Student: What surface does the binder cover on this target, a RinA family phage transcriptional regulator from Peptacetobacter?

Tutor: Mainly one face of a long helix, where nonpolar side chains sit among charged ones, plus part of a neighboring helix and loop. All structures and outcomes here are computed predictions, not experimental measurements.

Student: The target sequence is MTVTKIEKEFIRHTEKTLRSYKQLKANIKILEKENKMLANMIATLPAIEYDSIKVQSSGLGNPTEKDALKLMERRLKVKNELENTKHMIFKIDTAMSSLDEIHRRVVQMSLIEGKSWVSMSMKLDYSERQLRRIRDVAVYKVTIALFGGTVLAKCPKDVRFMSEKDEKTVVK

The starting design, a 67-residue minibinder, is SRMMRELIALVLALEALQDNPDSTPEQFAELKRQVEEFARRYRDRLNDQHRRVISMMLDLLQNGIDQ

Modelled complex:
């Protein structure tokens, strides 16, 4: 079986994204805290800005106005980053929901939680070899969910995309 | 200044729509029109900072419309 360079890059990106899932969720919490702090600072702007510094606005711009604009710009940037990161999490969650239970559990434990093959084998009652095959199929399915027809159009028919029958030849 | 008070009010209105899960695309579209009118009304007094803030607001409002 031959995997194209383009297909390999999508799969590598998918794996990196899945391994980053916890960090992305942590980043959301950090951004939410920063957003709340900035919201509090912005709430004071109508009281500070504006009338008390009229003399200083002669041609140079009001320093309080520049600070207010910078604060608004920071707030909007943080909101945009927060929305983008939440959207990435939504896409990952949706792609994961497209998997049957065993594929989802294997990806969750191996790529998101970082558990060892030995630990997973003991908990799931599959061999390490079977788990690696399940993970590879699951990652490919997630890749299709995230990138859609672009991946399918660029890949030859893929023997690695084995039938569920082949995946179920596991000895318990 | 009045311009700044209006801009701050628009930013706060955007935040309120984003934080309300019941917000409709029509509400985002209406606020977008208000931001555009603000930009037209004050065109000659907008500096680069104002324009960056306005541009970011318009992008976020469009995202709300597209949802």
């Amino acid at each position: 079986m031959t995997v194209t360079k383009i297909e390999k890059e999508f799969i590598r990106h998918t794996e990196k994204t899945l391994r980053s899932y916890k960090q992305l969720k942590a980043n959301i919490k950090i951004l939410e805290k920063e957003n709340k702090m900035l919201a509090n600072m912005i709430a004071t702007l109508p009281a500070i800005e504006y009338d008390s510094i009229k003399v200083q606005s002669s041609g140079l711009g009001n320093p309080t106005e520049k600070d207010a604009l910078k604060l608004m710009e920071r707030r909007l940037k943080v909101k945009n980053e927060l929305e983008n990161t939440k959207h990435m999490i939504f896409k990952i969650d949706t792609a994961m929901s497209s998997l049957d239970e065993i594929h989802r559990r294997v990806v969750q434990m191996s790529l998101i939680e970082g558990k060892s093959w030995v630990s997973m084998s003991m908990k799931l009652d599959y061999s390490e070899r079977q788990l690696r095959r399940i993970r590879d199929v699951a990652v490919y399915k997630v890749t299709i969910a995230l990138f859609g027809g672009t991946v399918l159009a660029k890949c030859p028919k893929d023997v690695r995309f084995m039938s569920e029958k082949d995946e179920k030849t596991v000895v318990k | 200044s009045r311009m700044m008070r209006e801009l701050i009010a628009l930013v706060l209105a955007l935040e309120a729509l984003q934080d309300n899960p019941d917000s409709t695309p029509e509400q985002f579209a209406e606020l977008k029109r208000q931001v555009e009118e603000f930009a037209r009304r004050y065109r000659d007094r907008l500096n680069d900072q104002h324009r960056r803030v306005i541009s970011m607001m318009l992008d976020l409002l469009q995202n709300g419309i597209d949802q």

Each step mutates the best design so far, the parent. The first is M4L. In binder helix 1, M4 rests against target E65 and L69. What happens?

Tutor: It comes out level in the prediction. L4 keeps both neighbors and adds target Y50, so leucine seems an adequate nonpolar substitute. The parent keeps M4.

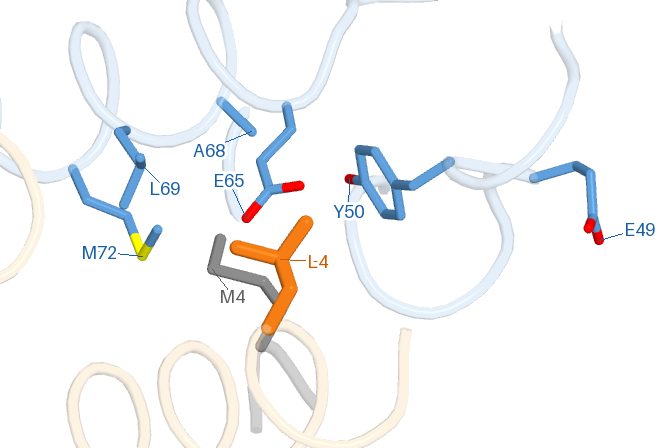
M4L, with the old side chain in gray, the new one in orange and target residues, including Y50, E65 and L69, in blue. Throughout, dashed lines are the polar contacts of just the one model drawn; a bond that most other predictions lack is treated as absent in the text.

Student: What about Q49E? In binder helix 3, Q49 lies against target L69.

Tutor: The prediction is about the same, so Q49 stays. The glutamate touches target K66 and L69, but forms no salt bridge with that lysine.

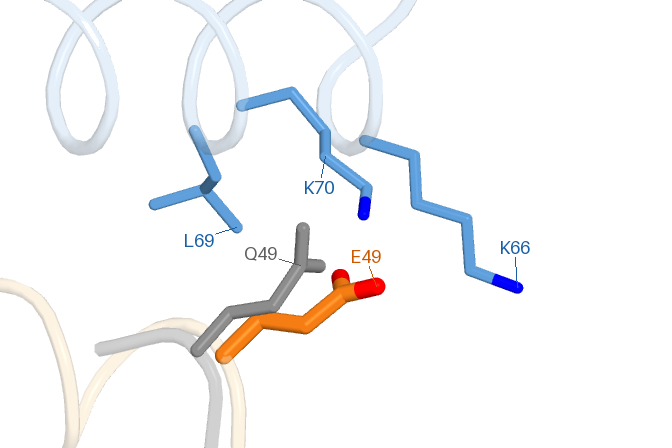
Q49E beside target K66, L69 and K70.

Student: Next is L7F, in helix 1, where the leucine meets target M72.

Tutor: Another tie, and it is not kept. F7 reaches target L69 as well as M72, but binder H50 loses its hydrogen bond to target E65 and helix 3 loses some packing. Gains and losses may cancel.

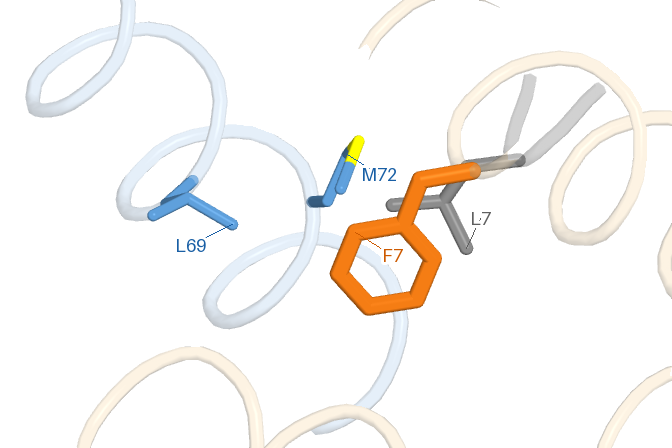
L7F beside target L69 and M72.

Student: And S1Q? The binder's terminal serine only grazes target Y50.

Tutor: The prediction hardly moves. Glutamine also just grazes Y50, so the extra length seems to add little. S1 remains.

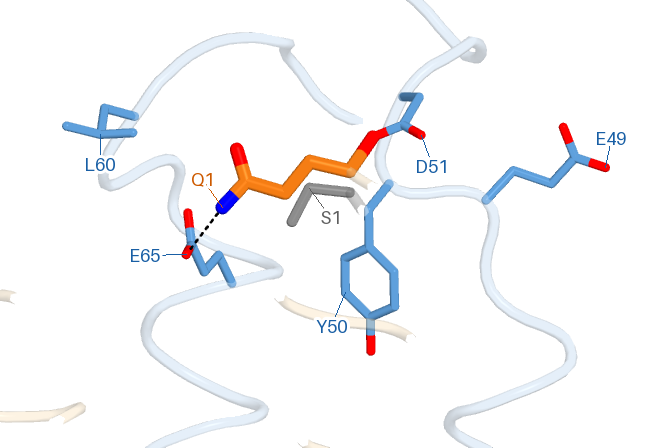
S1Q near target E49, Y50 and E65.

Student: How does E15P fare? In helix 1, E15 lies against target R75 and forms a salt bridge with it.

Tutor: It comes out behind in the prediction and is dropped. P15 still touches R75, but the salt bridge goes, as does binder Q18's hydrogen bond to target K79. Proline also lacks the backbone NH a helix uses, so the cost could be structural as much as electrostatic.

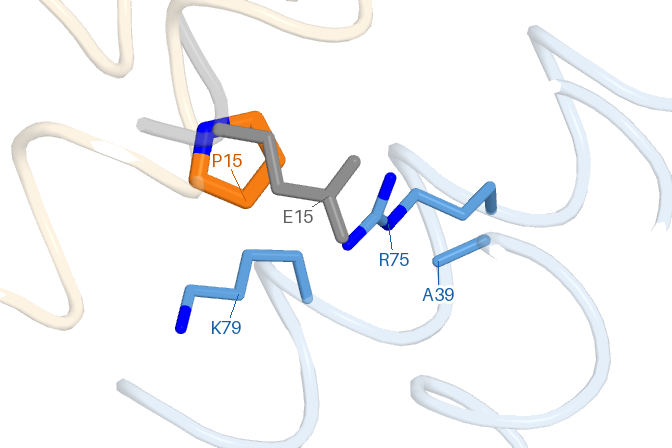
E15P with target A39, R75 and K79.

Student: Now M4Y/R5N/V53Y. M4 contacts target E65 and L69, R5 brushes target E49, and V53, in helix 3, sits against target M72, E73 and L76.

Tutor: This falls far behind in the prediction and is discarded. The binder cannot be placed reliably, so there are no new contacts to read. Tyrosine might crowd the site around 53, but no mutation can be singled out.

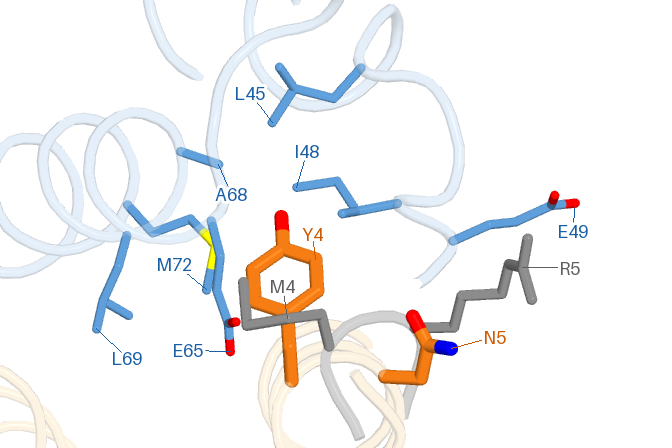
M4Y and R5N near target E49, E65, L69 and M72.

Student: What of L7W/L60V/N63K? L7 touches target M72. In helix 3, L60 touches target L76 and N80, while N63 has no lasting partner.

Tutor: The prediction puts it behind, so the parent stands. W7 spans target L69 and M72, V60 loses steady contact, and K63 only skims target N80. Binder M4 also leaves target L69. Valine may be too short, or tryptophan too bulky; the step cannot separate them.

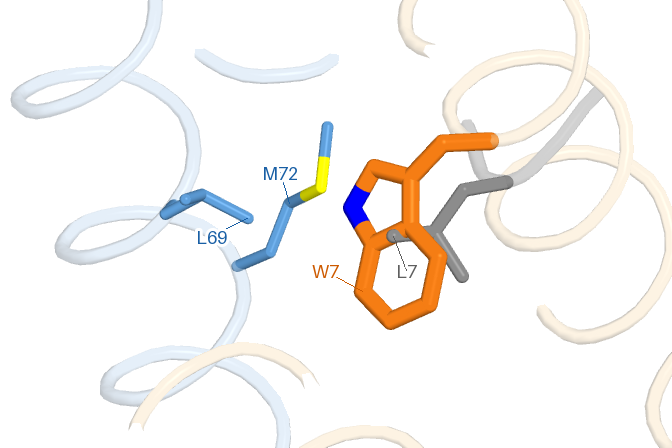
L7W beside target L69 and M72.

Student: Then L7Q/R52W/V53A. L7 meets target M72, R52 in helix 3 forms a salt bridge with target E73, and V53 contacts target M72, E73 and L76.

Tutor: It comes out far behind in the prediction, with no trustworthy placement, and is set aside. Reducing nonpolar surface while removing a charge pair could explain that, though each mutation's share is unknown.

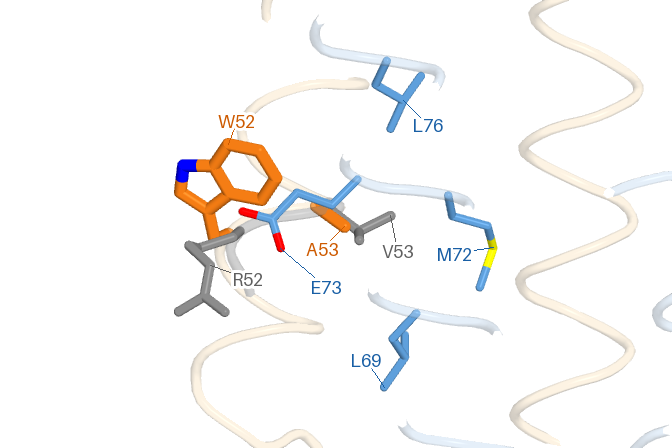
V53A and R52W, overlaid on the parent's pose, with target L69, M72, E73 and L76.

Student: How about M3F/M4W/R52Y? In helix 1, M3 brushes target E65 and M4 touches E65 and L69, while R52 pairs with target E73.

Tutor: Far behind in the prediction too, and not kept. The binding arrangement is too uncertain to interpret. The rings may not fit, or the arginine's charge may be missed.

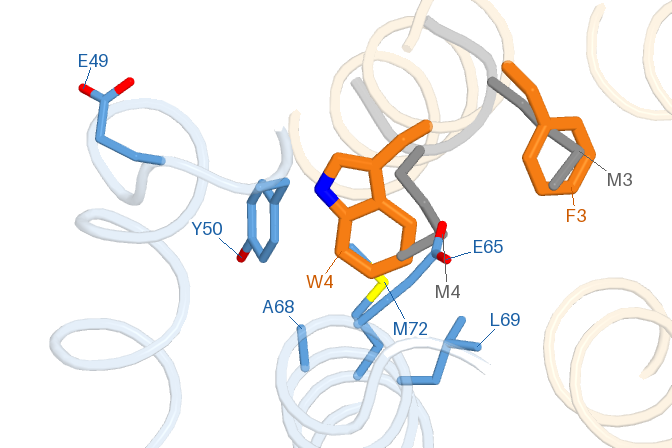
M4W and M3F near target Y50, E65, L69 and M72.

Student: Next, L60Q. The binder's leucine lies against target L76 and N80.

Tutor: This comes out ahead in the prediction and becomes the parent. Q60 hydrogen-bonds to the backbone of target L76, although binder Q18 and D19 lose their polar links to target K79. This edge of the interface may suit an amide long enough to reach the backbone.

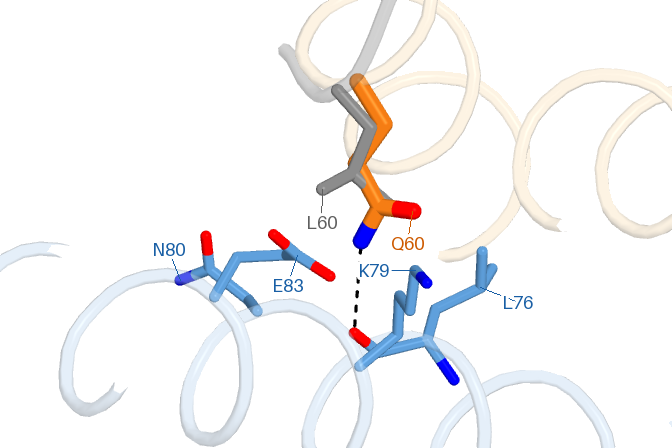
L60Q with target L76, K79, N80 and E83.

Student: On that parent, what does R2K/I8L/M56I do? In helix 1, R2 has no steady partner and I8 nestles against target L45, P46 and M72. In helix 3, M56 touches target E73, L76 and K77.

Tutor: It lands behind in the prediction and is dropped. K2 stays free, L8 keeps the same neighbors, and I56 loses E73. Altered branching may spoil the fit at 8 or 56, but the contacts do not settle it.

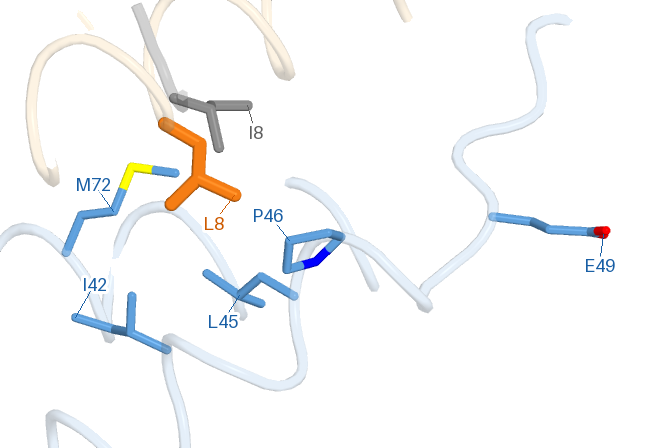
I8L with target I42, L45, P46 and M72.

Student: And M4L with Q60 present? M4 still touches target E65 and L69.

Tutor: Level again, so M4 stays. L4 adds target Y50 and binder Q60 gains a hydrogen bond to target N80, while binder V53 loses target M72. More contacts need not mean stronger predicted binding.

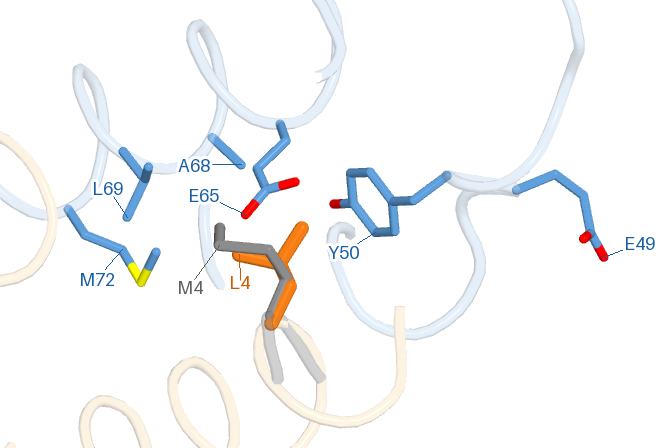
M4L beside target Y50, E65, A68 and L69.

Student: What about E15A/Q49E/Q60N? E15 rests on target R75. Q49 now touches target K66 and L69 and hydrogen-bonds to the K66 backbone, and Q60 bonds to the target's L76 backbone.

Tutor: The prediction places it far behind, and it is discarded. A15 scarcely reaches R75, E49 keeps only its packing against K66, and N60 just skims target L76 and K79. Both backbone hydrogen bonds vanish, plausibly because glutamate lacks a donor and asparagine lacks reach. Q49E alone was neutral on the earlier parent, so the shortened side chains or the combination may be responsible.

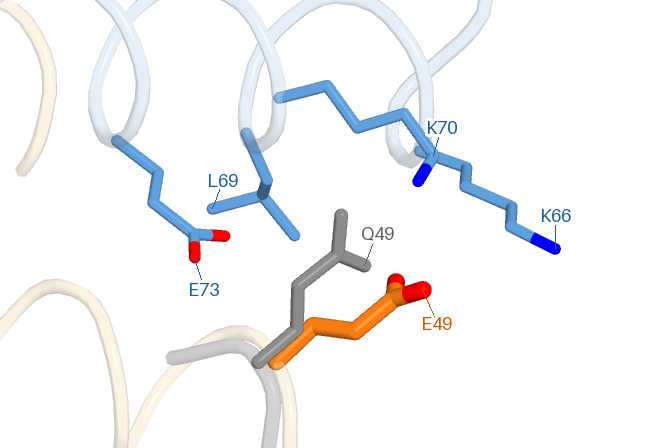
Q49E with target K66, L69, K70 and E73.

Student: Now E15L, again replacing the glutamate against target R75.

Tutor: It comes out even in the prediction, and E15 stays. L15 lies along target R75 and K79, whose long stems offer nonpolar surface. The binder shifts, and its I8 leaves target L45 and P46. Charge seems dispensable at 15, which suggests proline's problem was more about shape.

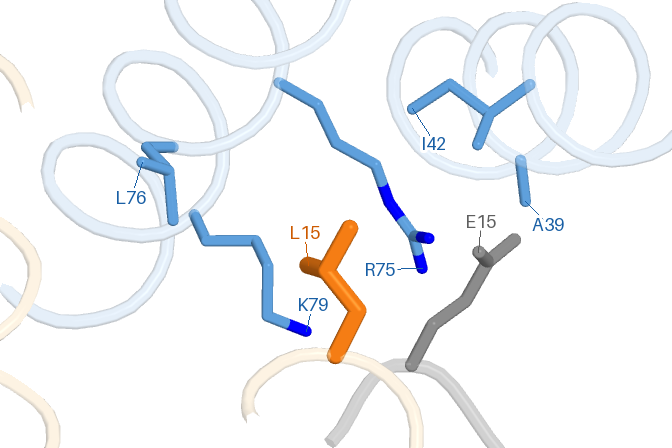
E15L with target I42, R75, L76 and K79.

Student: Then L12Q/E15F/M56L. In helix 1, L12 touches target I42 and E15 touches R75, while M56 meets target E73, L76 and K77.

Tutor: Neither ahead nor behind, so the parent holds. Q12 meets target M72, F15 spreads over M72, R75, L76 and K79, and L56 touches L76, K77 and N80. Binder I8 again leaves target L45 and P46, perhaps offsetting the ring's broader packing.

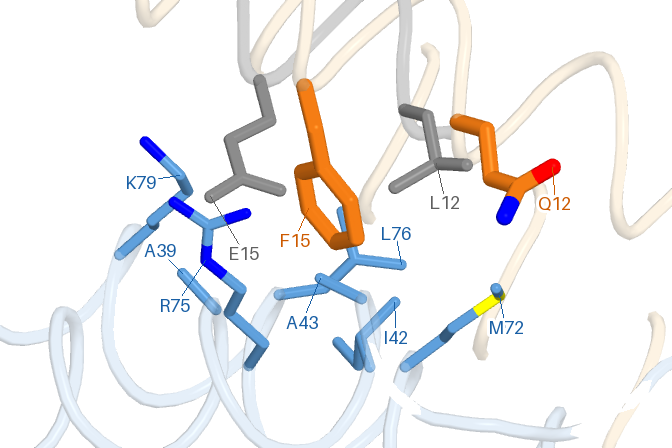
E15F and L12Q with target I42, M72, R75, L76 and K79.

Student: What does V53A do alone? In this parent, V53 sits against target M72 and E73.

Tutor: It comes out far behind in the prediction and is not kept. A53 loses both neighbors and only brushes target L76. Trimming valine probably leaves a hollow in the middle of the interface, which may also have contributed to the earlier L7Q/R52W/V53A result.

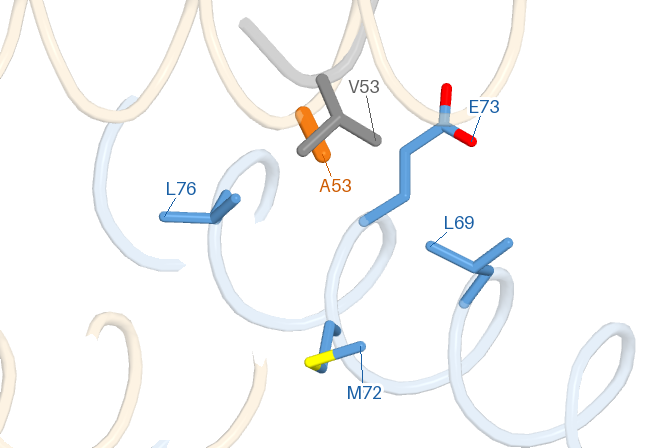
V53A with target L69, M72, E73 and L76.

Student: And M4L/V53I/M56L? M4 touches target E65 and L69, V53 touches M72 and E73, and M56 touches E73, L76 and K77.

Tutor: The prediction puts this ahead, and it becomes the parent. L4 meets target Y50, E65, A68 and L69, I53 spans L69, E73 and L76, and L56 keeps only L76. Binder Q49 gains a hydrogen bond to target E73. Isoleucine may fill the space that alanine left empty and tyrosine perhaps overfilled, but V53I is never tried alone, so the credit belongs to the set.

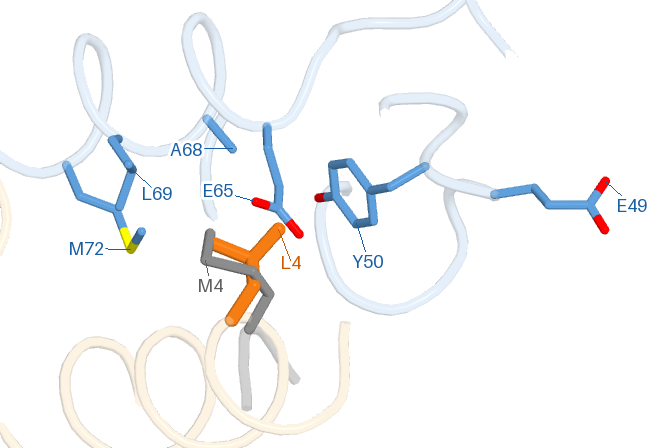
M4L with target Y50, E65, A68 and L69.

Student: Which design is best overall?

Tutor: That one, carrying M4L/V53I/M56L/L60Q. It comes out far ahead of the start in the prediction, with a confidently modelled interface.

Its sequence is SRMLRELIALVLALEALQDNPDSTPEQFAELKRQVEEFARRYRDRLNDQHRRIISLMLDQLQNGIDQ

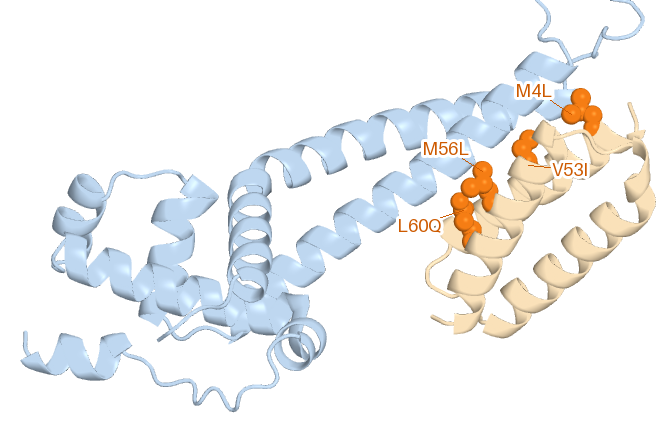
The final complex, with the target in pale blue, the binder in pale orange and side chains that differ from the start as orange spheres.

Student: So what does this target want from a binder?

Tutor: The predictions favor aliphatic side chains along target L69, M72 and L76. Binder position 53 has the clearest evidence, with valine or isoleucine suiting it and alanine costing heavily. Around it, the best design uses leucine at 4, 7 and 56, V11 and M57, while I8 and L12 cover the target's patch from I42 to P46.

At the rim, the predictions favor glutamine at 60, reaching the target's L76 backbone and N80. Binder Q49 and R52 engage target E73, though R52 is never changed alone. Position 15, beside target R75, accepts glutamate or leucine.

The things to avoid are shrinking 53, putting proline at 15 and, less certainly because other mutations came along, shortening 60 or adding bulky aromatics at 4, 52 or 53.